# Side-chain swaps in a minibinder against tRNA (guanine-N(1)-)-methyltransferase

The target is tRNA (guanine-N(1)-)-methyltransferase from Bacteria division Kazan-3B-28.

Target sequence: MKITFVTIFPGLVEDFFKEGLLSKARRTNKIEIQTINPREFTTDKHETIDDFPYGGGAAGTVMKVEPLVAAIRKATAPKGGLRPYKKSLAASRVRGQAKSCLVILLGPSKKVFNQTMAKKLTQYKHLVFVCGRYEGMDARVEKYVDTKISLGEFVVMGGEVAGLTMTEAIVRLLPGVIGNEVSLKEESYGSMFKLEYPHYTRPEVFEGKRVPKVLLSGNHQKIAAWRKKMSK

Starting binder sequence: MRRIRFDLEERIFLYYVVFSLEANGRATRAVKRVLRSLKRGEPIRAEDVEELLRLGEELGLYEGDEEAQRQLERVRRKLRA

The predicted pose of the binder on its target:
């Protein structure tokens, strides 16, 4: 799977993949990571990416439309293939070959990321995360993306953390990344309402607190019963 | 030597054609000059834009795409003006 971040902070994204299971997934070619900085498509000496919105009264600036759309065009041009020019939001209902690449705008949306969505996103060969900063972006950028996804019912300072969080949830579902740790047991759709039973490991005693004796018994039936009782 | 200044919609369309050609191994010197002019915010050589659009047509980039054809016609009208 290829994952592209359209971001003005490429270093933040690259550093996230330097360690752990994501670094291994990259080294073993389970994922390919790309960053495209919209500042490369600015036309002024200062590489200005933001401006005050029309209408006044805004708390701050928004990202400009042209640099972002140019970056999206670069990210989405398929080698040896053709991508439609991209009609308005109606193009997000794409017929035919839409499954190879999906362009995701990160921000407040009625579409909230969950486990069911993470599973569906694994079917794409290429995900493009458009990462917002400042007070957001020019509304016309939405005509050039396929969908808008929120990380949750809260606001973050930038889209990069949302894209990276989604990447972790998606990549762990790819074959060979974490092995068989993902149970065949179906989890709640986008929610983990049941708390797992408490886990204990060595040492057997810590600050006068013992591991529950049932867990030391070697009795699998009693252990299973205790675990079911302690799961909420 | 004629140079044309394109508006926002036209520039977004020209980026689309440039990157589609690059991804398909069709980036001639004219295509690269158009990209450079886009990035600098400069007027663009009319003959380079003409070559860019022709290469896009040869690639089949506009076939069956009403929105791409609309933008293509906008740019062609500006080239003929």
């Amino acid at each position: 799977m290829k994952i592209t971040f359209v971001t003005i902070f490429p270093g933040l994204v690259e550093d996230f993949f330097k360690e752990g299971l994501l670094s291994k997934a990259r080294r073993t070619n389970k994922i390919e990571i790309q960053t495209i900085n919209p500042r490369e498509f600015t036309t002024d000496k200062h590489e200005t990416i933001d401006d005050f919105p029309y209408g006044g009264g805004a708390a701050g600036t928004v990202m400009k439309v042209e640099p972002l759309v140019a970056a999206i065009r670069k990210a989405t041009a398929p080698k040896g293939g053709l991508r439609p020019y991209k009609k308005s939001l109606a193009a997000s209902r794409v017929r035919g070959q839409a499954k190879s690449c999906l362009v995701i705008l990160l921000g407040p949306s009625k579409k909230v990321f969950n486990q069911t969505m993470a599973k569906k996103l694994t079917q794409y060969k290429h995900l493009v995360f458009v990462c917002g900063r400042y007070e957001g972006m020019d509304a016309r950028v939405e005509k050039y993306v396929d969908t808008k996804i929120s990380l949750g019912e809260f606001v973050v300072m930038g889209g990069e953390v949302a894209g990276l969080t989604m990447t972790e949830a998606i990549v762990r579902l790819l074959p060979g990344v974490i092995g068989n740790e993902v149970s065949l047991k179906e989890e709640s759709y986008g929610s983990m309402f049941k708390l797992e039973y408490p886990h204990y490991t060595r040492p057997e005693v810590f600050e006068g607190k013992r591991v529950p004796k049932v867990l030391l018994s070697g009795n699998h039936q009693k252990i299973a019963a205790w675990r079911k009782k302690m799961s909420k | 030597m004629r140079r044309i200044r394109f508006d926002l919609e036209e520039r977004i369309f020209l980026y689309y054609v440039v990157f589609s050609l690059e991804a398909n191994g069709r980036a001639t010197r004219a295509v690269k000059r158009v990209l450079r002019s886009l990035k600098r915010g400069e007027p663009i050589r009319a003959e380079d834009v003409e070559e860019l659009l022709r290469l896009g047509e040869e690639l089949g980039l506009y076939e069956g795409d009403e929105e791409a054809q609309r933008q293509l016609e906008r740019v062609r009208r500006k080239l003929r003006a």

All structures and binding effects described here are computed, and only experiments could confirm them.

## Step 1: Phe13Met

Phe13, in the binder's first helix, rests against target Tyr85. With methionine in its place, predicted affinity rises, and the variant becomes the parent sequence. Met13 keeps the packing and adds a hydrogen bond from its backbone to Tyr85, perhaps because a flexible side chain lets the tyrosine settle closer. Binder Asn24 also shifts, trading its Gly80 packing and Gly81 hydrogen bond for a bond to the backbone of target Pro78.

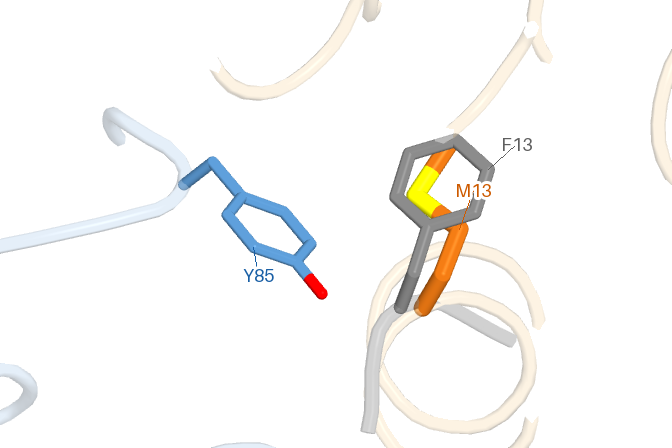
Phe13Met beside target Tyr85, with the old side chain in gray, the new one in orange and target residues in blue. Here and below, any dashes link polar atoms that lie close in one sampled model; the text counts only contacts that most of the models share.

## Step 2: Ala23Ile

Binder Ala23, further along the first helix, touches target Ala77. The swap to isoleucine is strongly disfavored by the calculation. Ile23 reaches target Pro78 and Lys79 as well as Ala77, and binder Tyr15 gains contact with target Glu66. The extra contacts do not compensate, which suggests that a branched side chain crowds this target loop.

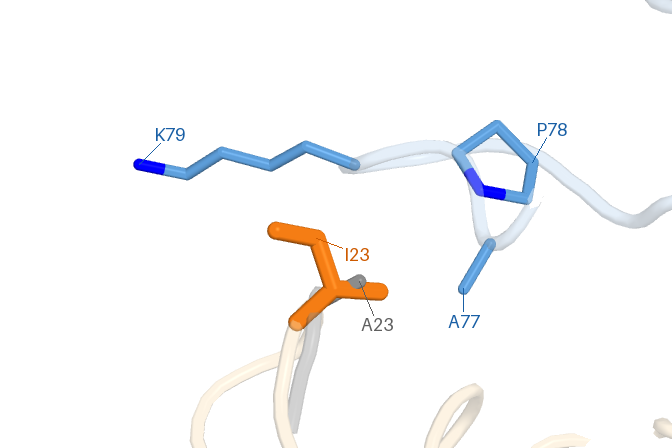
Ala23Ile with target Ala77, Pro78 and Lys79.

## Step 3: Ala68Leu

In the binder's fourth helix, Ala68 lies against target Tyr85. Leucine here is predicted to diminish binding sharply. It still meets Tyr85, but binder Tyr16 loses its contact with target Pro84. The added bulk probably displaces the loop carrying both target residues.

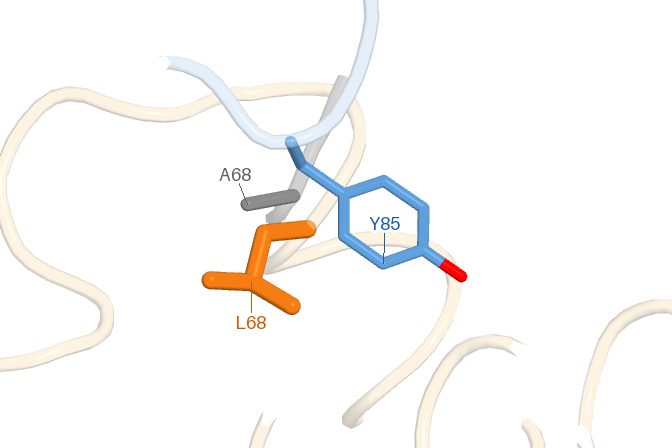
Ala68Leu with target Tyr85.

## Step 4: Ala68Trp

The same binder alanine, next to target Tyr85, now becomes tryptophan. Predicted affinity falls steeply, and the binder cannot be placed reliably on the target. Together with the leucine result, this suggests that the space beside Tyr85 has room for little more than a methyl group.

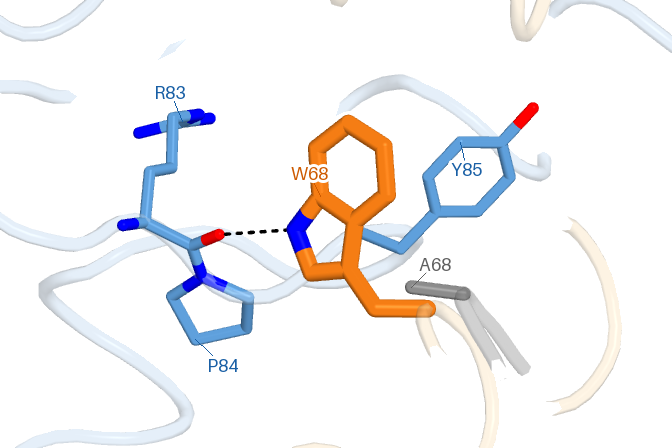
Ala68Trp with target Arg83, Pro84 and Tyr85.

## Step 5: Phe19Leu

Phe19, in the binder's first helix, nestles against target Phe41, Arg73 and Lys74. The calculation heavily disfavors leucine at this position. The modelled complex is too uncertain for new contacts to be assigned. Leucine is still hydrophobic, but it probably cannot replace a flat ring lying against Phe41 and the hydrocarbon stems of the two basic residues.

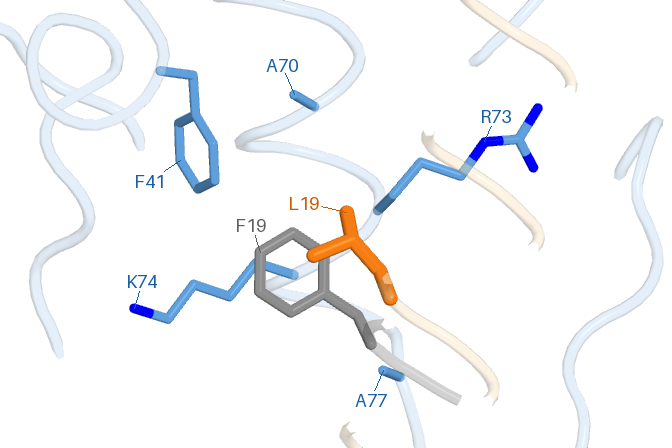
Phe19Leu with target Phe41, Ala70, Arg73, Lys74 and Ala77.

## Step 6: Glu67Leu

In the parent sequence, Glu67 of the fourth helix touches target Tyr85 and Lys86 and forms a salt bridge with the lysine. Replacing it with leucine lowers predicted affinity. Leu67 stays against Lys86 but loses the salt bridge and the Tyr85 contact. Nonpolar packing alone seems a poor substitute for an acid beside this positive charge.

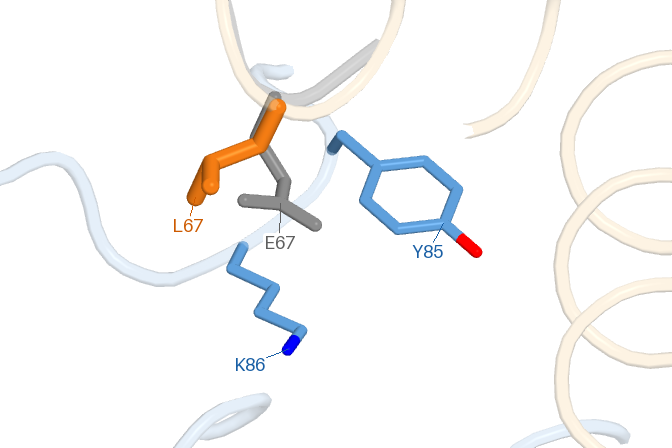
Glu67Leu with target Tyr85 and Lys86.

## Step 7: Ala23Asp

Binder Ala23, whose partner is target Ala77, is changed to aspartate. A large drop in predicted affinity follows. Asp23 still touches Ala77 but forms no salt bridge, although target Lys79 and Arg83 are nearby. An unpaired charge may add to the cost, but the shared result with isoleucine points to limited room.

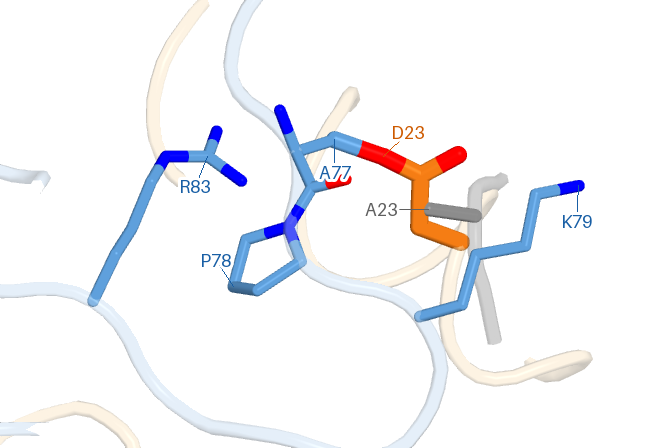
Ala23Asp with target Ala77, Pro78, Lys79 and Arg83.

## Step 8: Asn24Val

Asn24, in the binder's first helix, hydrogen-bonds to the backbone of target Pro78 and Gly80. Valine is disfavored by the calculation and makes no lasting contact with the target. This glycine-rich loop offers mainly backbone groups, which an amide can engage and a hydrocarbon side chain cannot, so the lost bonds are the likely cause.

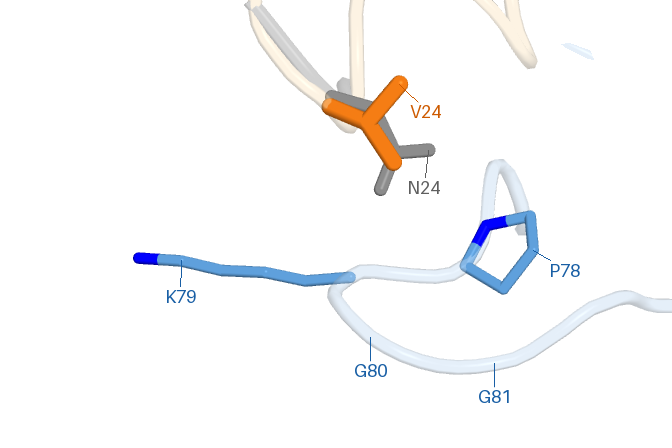
Asn24Val with target Pro78, Lys79, Gly80 and Gly81.

## Step 9: Asp65Met

From a binder loop, Asp65 makes a hydrogen bond to the backbone of target Tyr85. Methionine is predicted to diminish binding greatly. Met65 gives up that bond and leans on target Pro84 and Leu89. Elsewhere, binder Ser20 meets target Pro78, while binder Tyr16 loses Pro84. The aspartate may hold the target loop in a position that the new packing does not maintain.

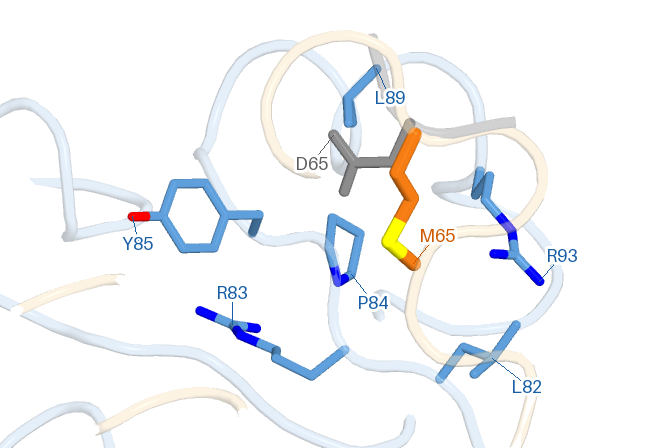
Asp65Met with target Leu82, Arg83, Pro84, Tyr85, Leu89 and Arg93.

## Step 10: Phe19His

Histidine replaces binder Phe19, the ring that contacts target Phe41, Arg73 and Lys74. Predicted affinity falls a long way, and no dependable binding arrangement emerges. Histidine is flat and aromatic, but it is also smaller and more polar, so a ring alone does not appear to satisfy this site.

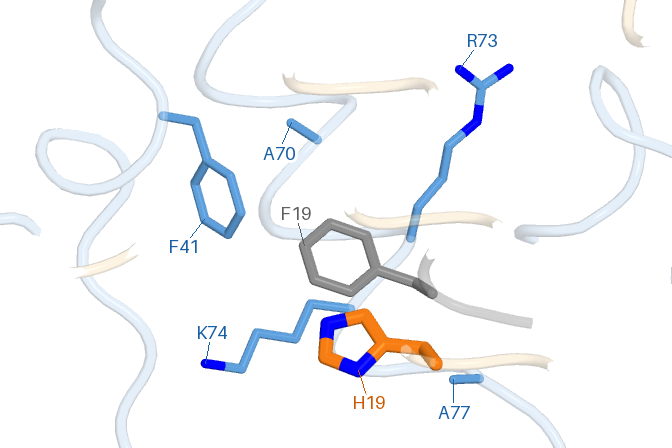
Phe19His with target Phe41, Ala70, Arg73, Lys74 and Ala77.

## Step 11: Leu8Val

Leu8, early in the binder's first helix, sits against target Glu66. Shortening it to valine is predicted to boost binding, and the swap joins Phe13Met in the parent sequence. Val8 only grazes target Val65 and Glu66, while binder Asn24 exchanges its bond to target Pro78 for one to the Gly81 backbone. The contacts do not clearly explain the gain, though less hydrophobic bulk beside a charged glutamate may help.

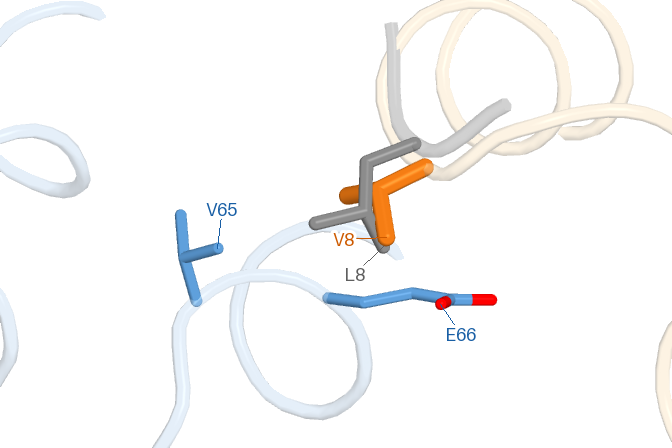
Leu8Val with target Val65 and Glu66.

## Step 12: Gln71Leu

Gln71, in the binder's fourth helix, is another neighbor of target Tyr85. When it becomes leucine, predicted affinity falls. Leu71 touches the same tyrosine, so the contacts leave the loss unexplained. Glutamine's longer, polar side chain may simply suit this spot better.

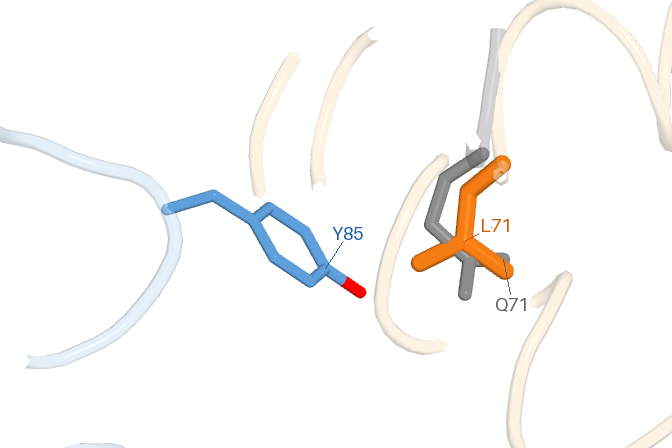
Gln71Leu with target Tyr85.

## Step 13: Phe19Asp

This step puts aspartate in place of binder Phe19, which lies against target Phe41, Arg73 and Lys74. The swap is strongly disfavored by the calculation, and the binder's position becomes uncertain. An acid could in principle pair with the arginine or lysine, but these residues seem to matter here as a packing surface, which aspartate is too short and polar to cover.

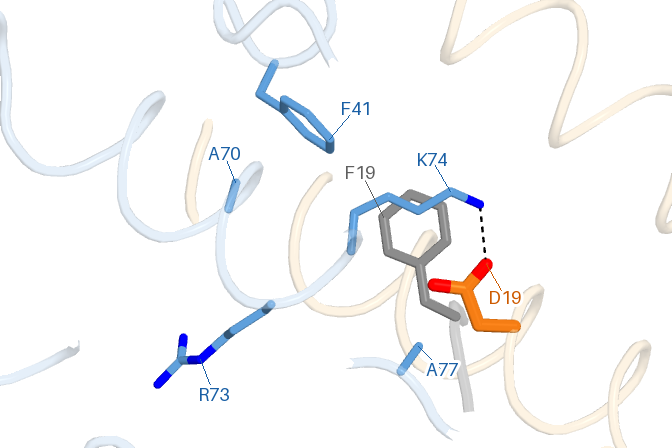
Phe19Asp with target Phe41, Ala70, Arg73, Lys74 and Ala77.

## Step 14: Lys39His

Lys39, in the binder's second helix, forms a salt bridge with target Glu40 and lies along target Phe41. Histidine is predicted to diminish binding. His39 keeps the Phe41 contact but loses the salt bridge. Being shorter and mostly uncharged at neutral pH, it probably cannot serve both neighbors as lysine does.

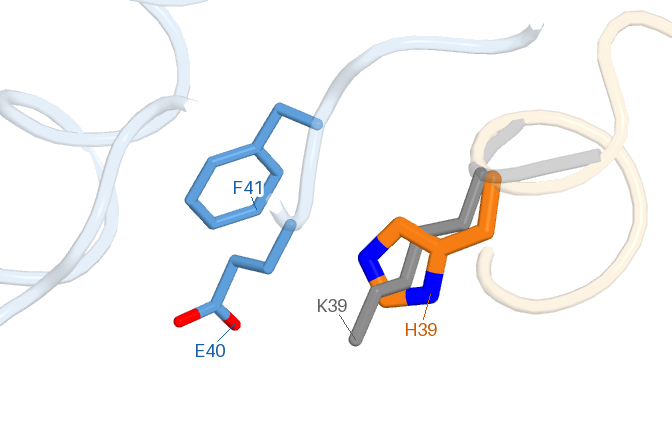
Lys39His with target Glu40 and Phe41.

## Step 15: Phe19Leu

Leucine is tried again at binder position 19, now in the parent sequence that carries Val8, where phenylalanine still contacts target Phe41, Arg73 and Lys74. Predicted affinity drops sharply, as in step 5, and again no trustworthy complex is obtained. The swap at position 8 does not appear to ease the dependence on this ring.

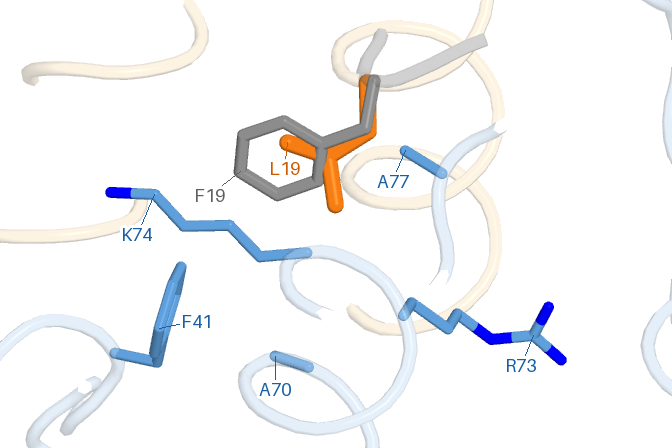
Phe19Leu in the Val8 background, with target Phe41, Ala70, Arg73, Lys74 and Ala77.

## Step 16: Phe19Trp

Tryptophan offers a larger ring system where binder Phe19 meets target Phe41, Arg73 and Lys74. The calculation disfavors it by a wide margin and yields no well-defined placement of the binder. Since smaller, polar, charged and now larger replacements all fare poorly, the site seems closely matched to phenylalanine in both shape and hydrophobicity.

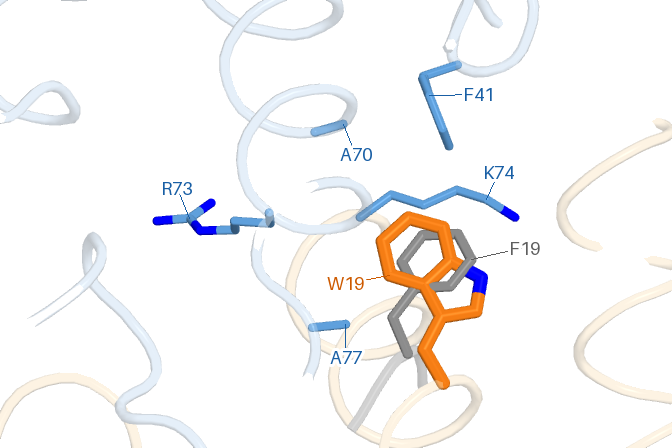
Phe19Trp with target Phe41, Ala70, Arg73, Lys74 and Ala77.

## Final design: Leu8Val + Phe13Met

The best design carries Leu8Val + Phe13Met. It is favored by the calculation over the starting binder, and its interface is modelled with confidence.

Final binder sequence: MRRIRFDVEERIMLYYVVFSLEANGRATRAVKRVLRSLKRGEPIRAEDVEELLRLGEELGLYEGDEEAQRQLERVRRKLRA

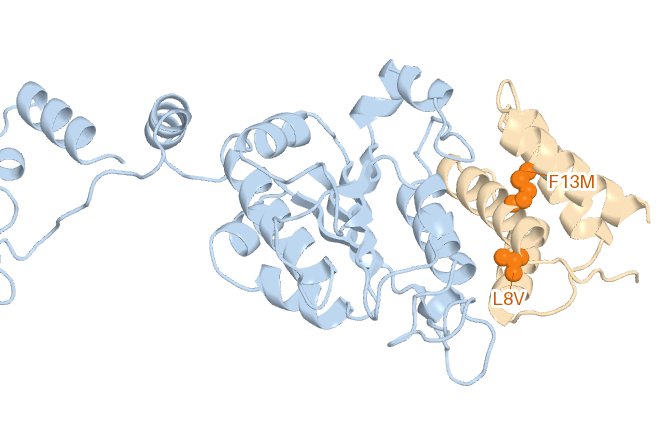
The whole final complex, with the target in pale blue, the binder in pale orange and the Leu8Val + Phe13Met side chains as orange spheres.

## What the predictions favor against this target

The binder's first helix carries most of the modelled interface. The predictions strongly favor phenylalanine at position 19, against target Phe41, Arg73 and Lys74. They also prefer flexible methionine to phenylalanine at 13, beside target Tyr85, and valine to leucine at 8, near target Glu66. Binder Arg11 pairs with that glutamate, and binder Ile12, Tyr15, Tyr16 and Leu59 supply further packing, but none of these is varied, so their preferences remain untested.

Where the binder approaches target Ala77 and Tyr85, the predictions favor small side chains, namely alanine at binder positions 23 and 68. Polar residues are favored where they have specific partners. Binder Asn24 and Asp65 bond to the backbone of the target loop, binder Lys39 pairs with target Glu40, and binder Glu67 pairs with target Lys86. Glutamine is also preferred to leucine at binder position 71.

The calculations argue against replacing Phe19, enlarging either alanine, or trading a hydrogen bond or salt bridge for packing alone. On this surface, touching more target residues does not by itself raise predicted affinity.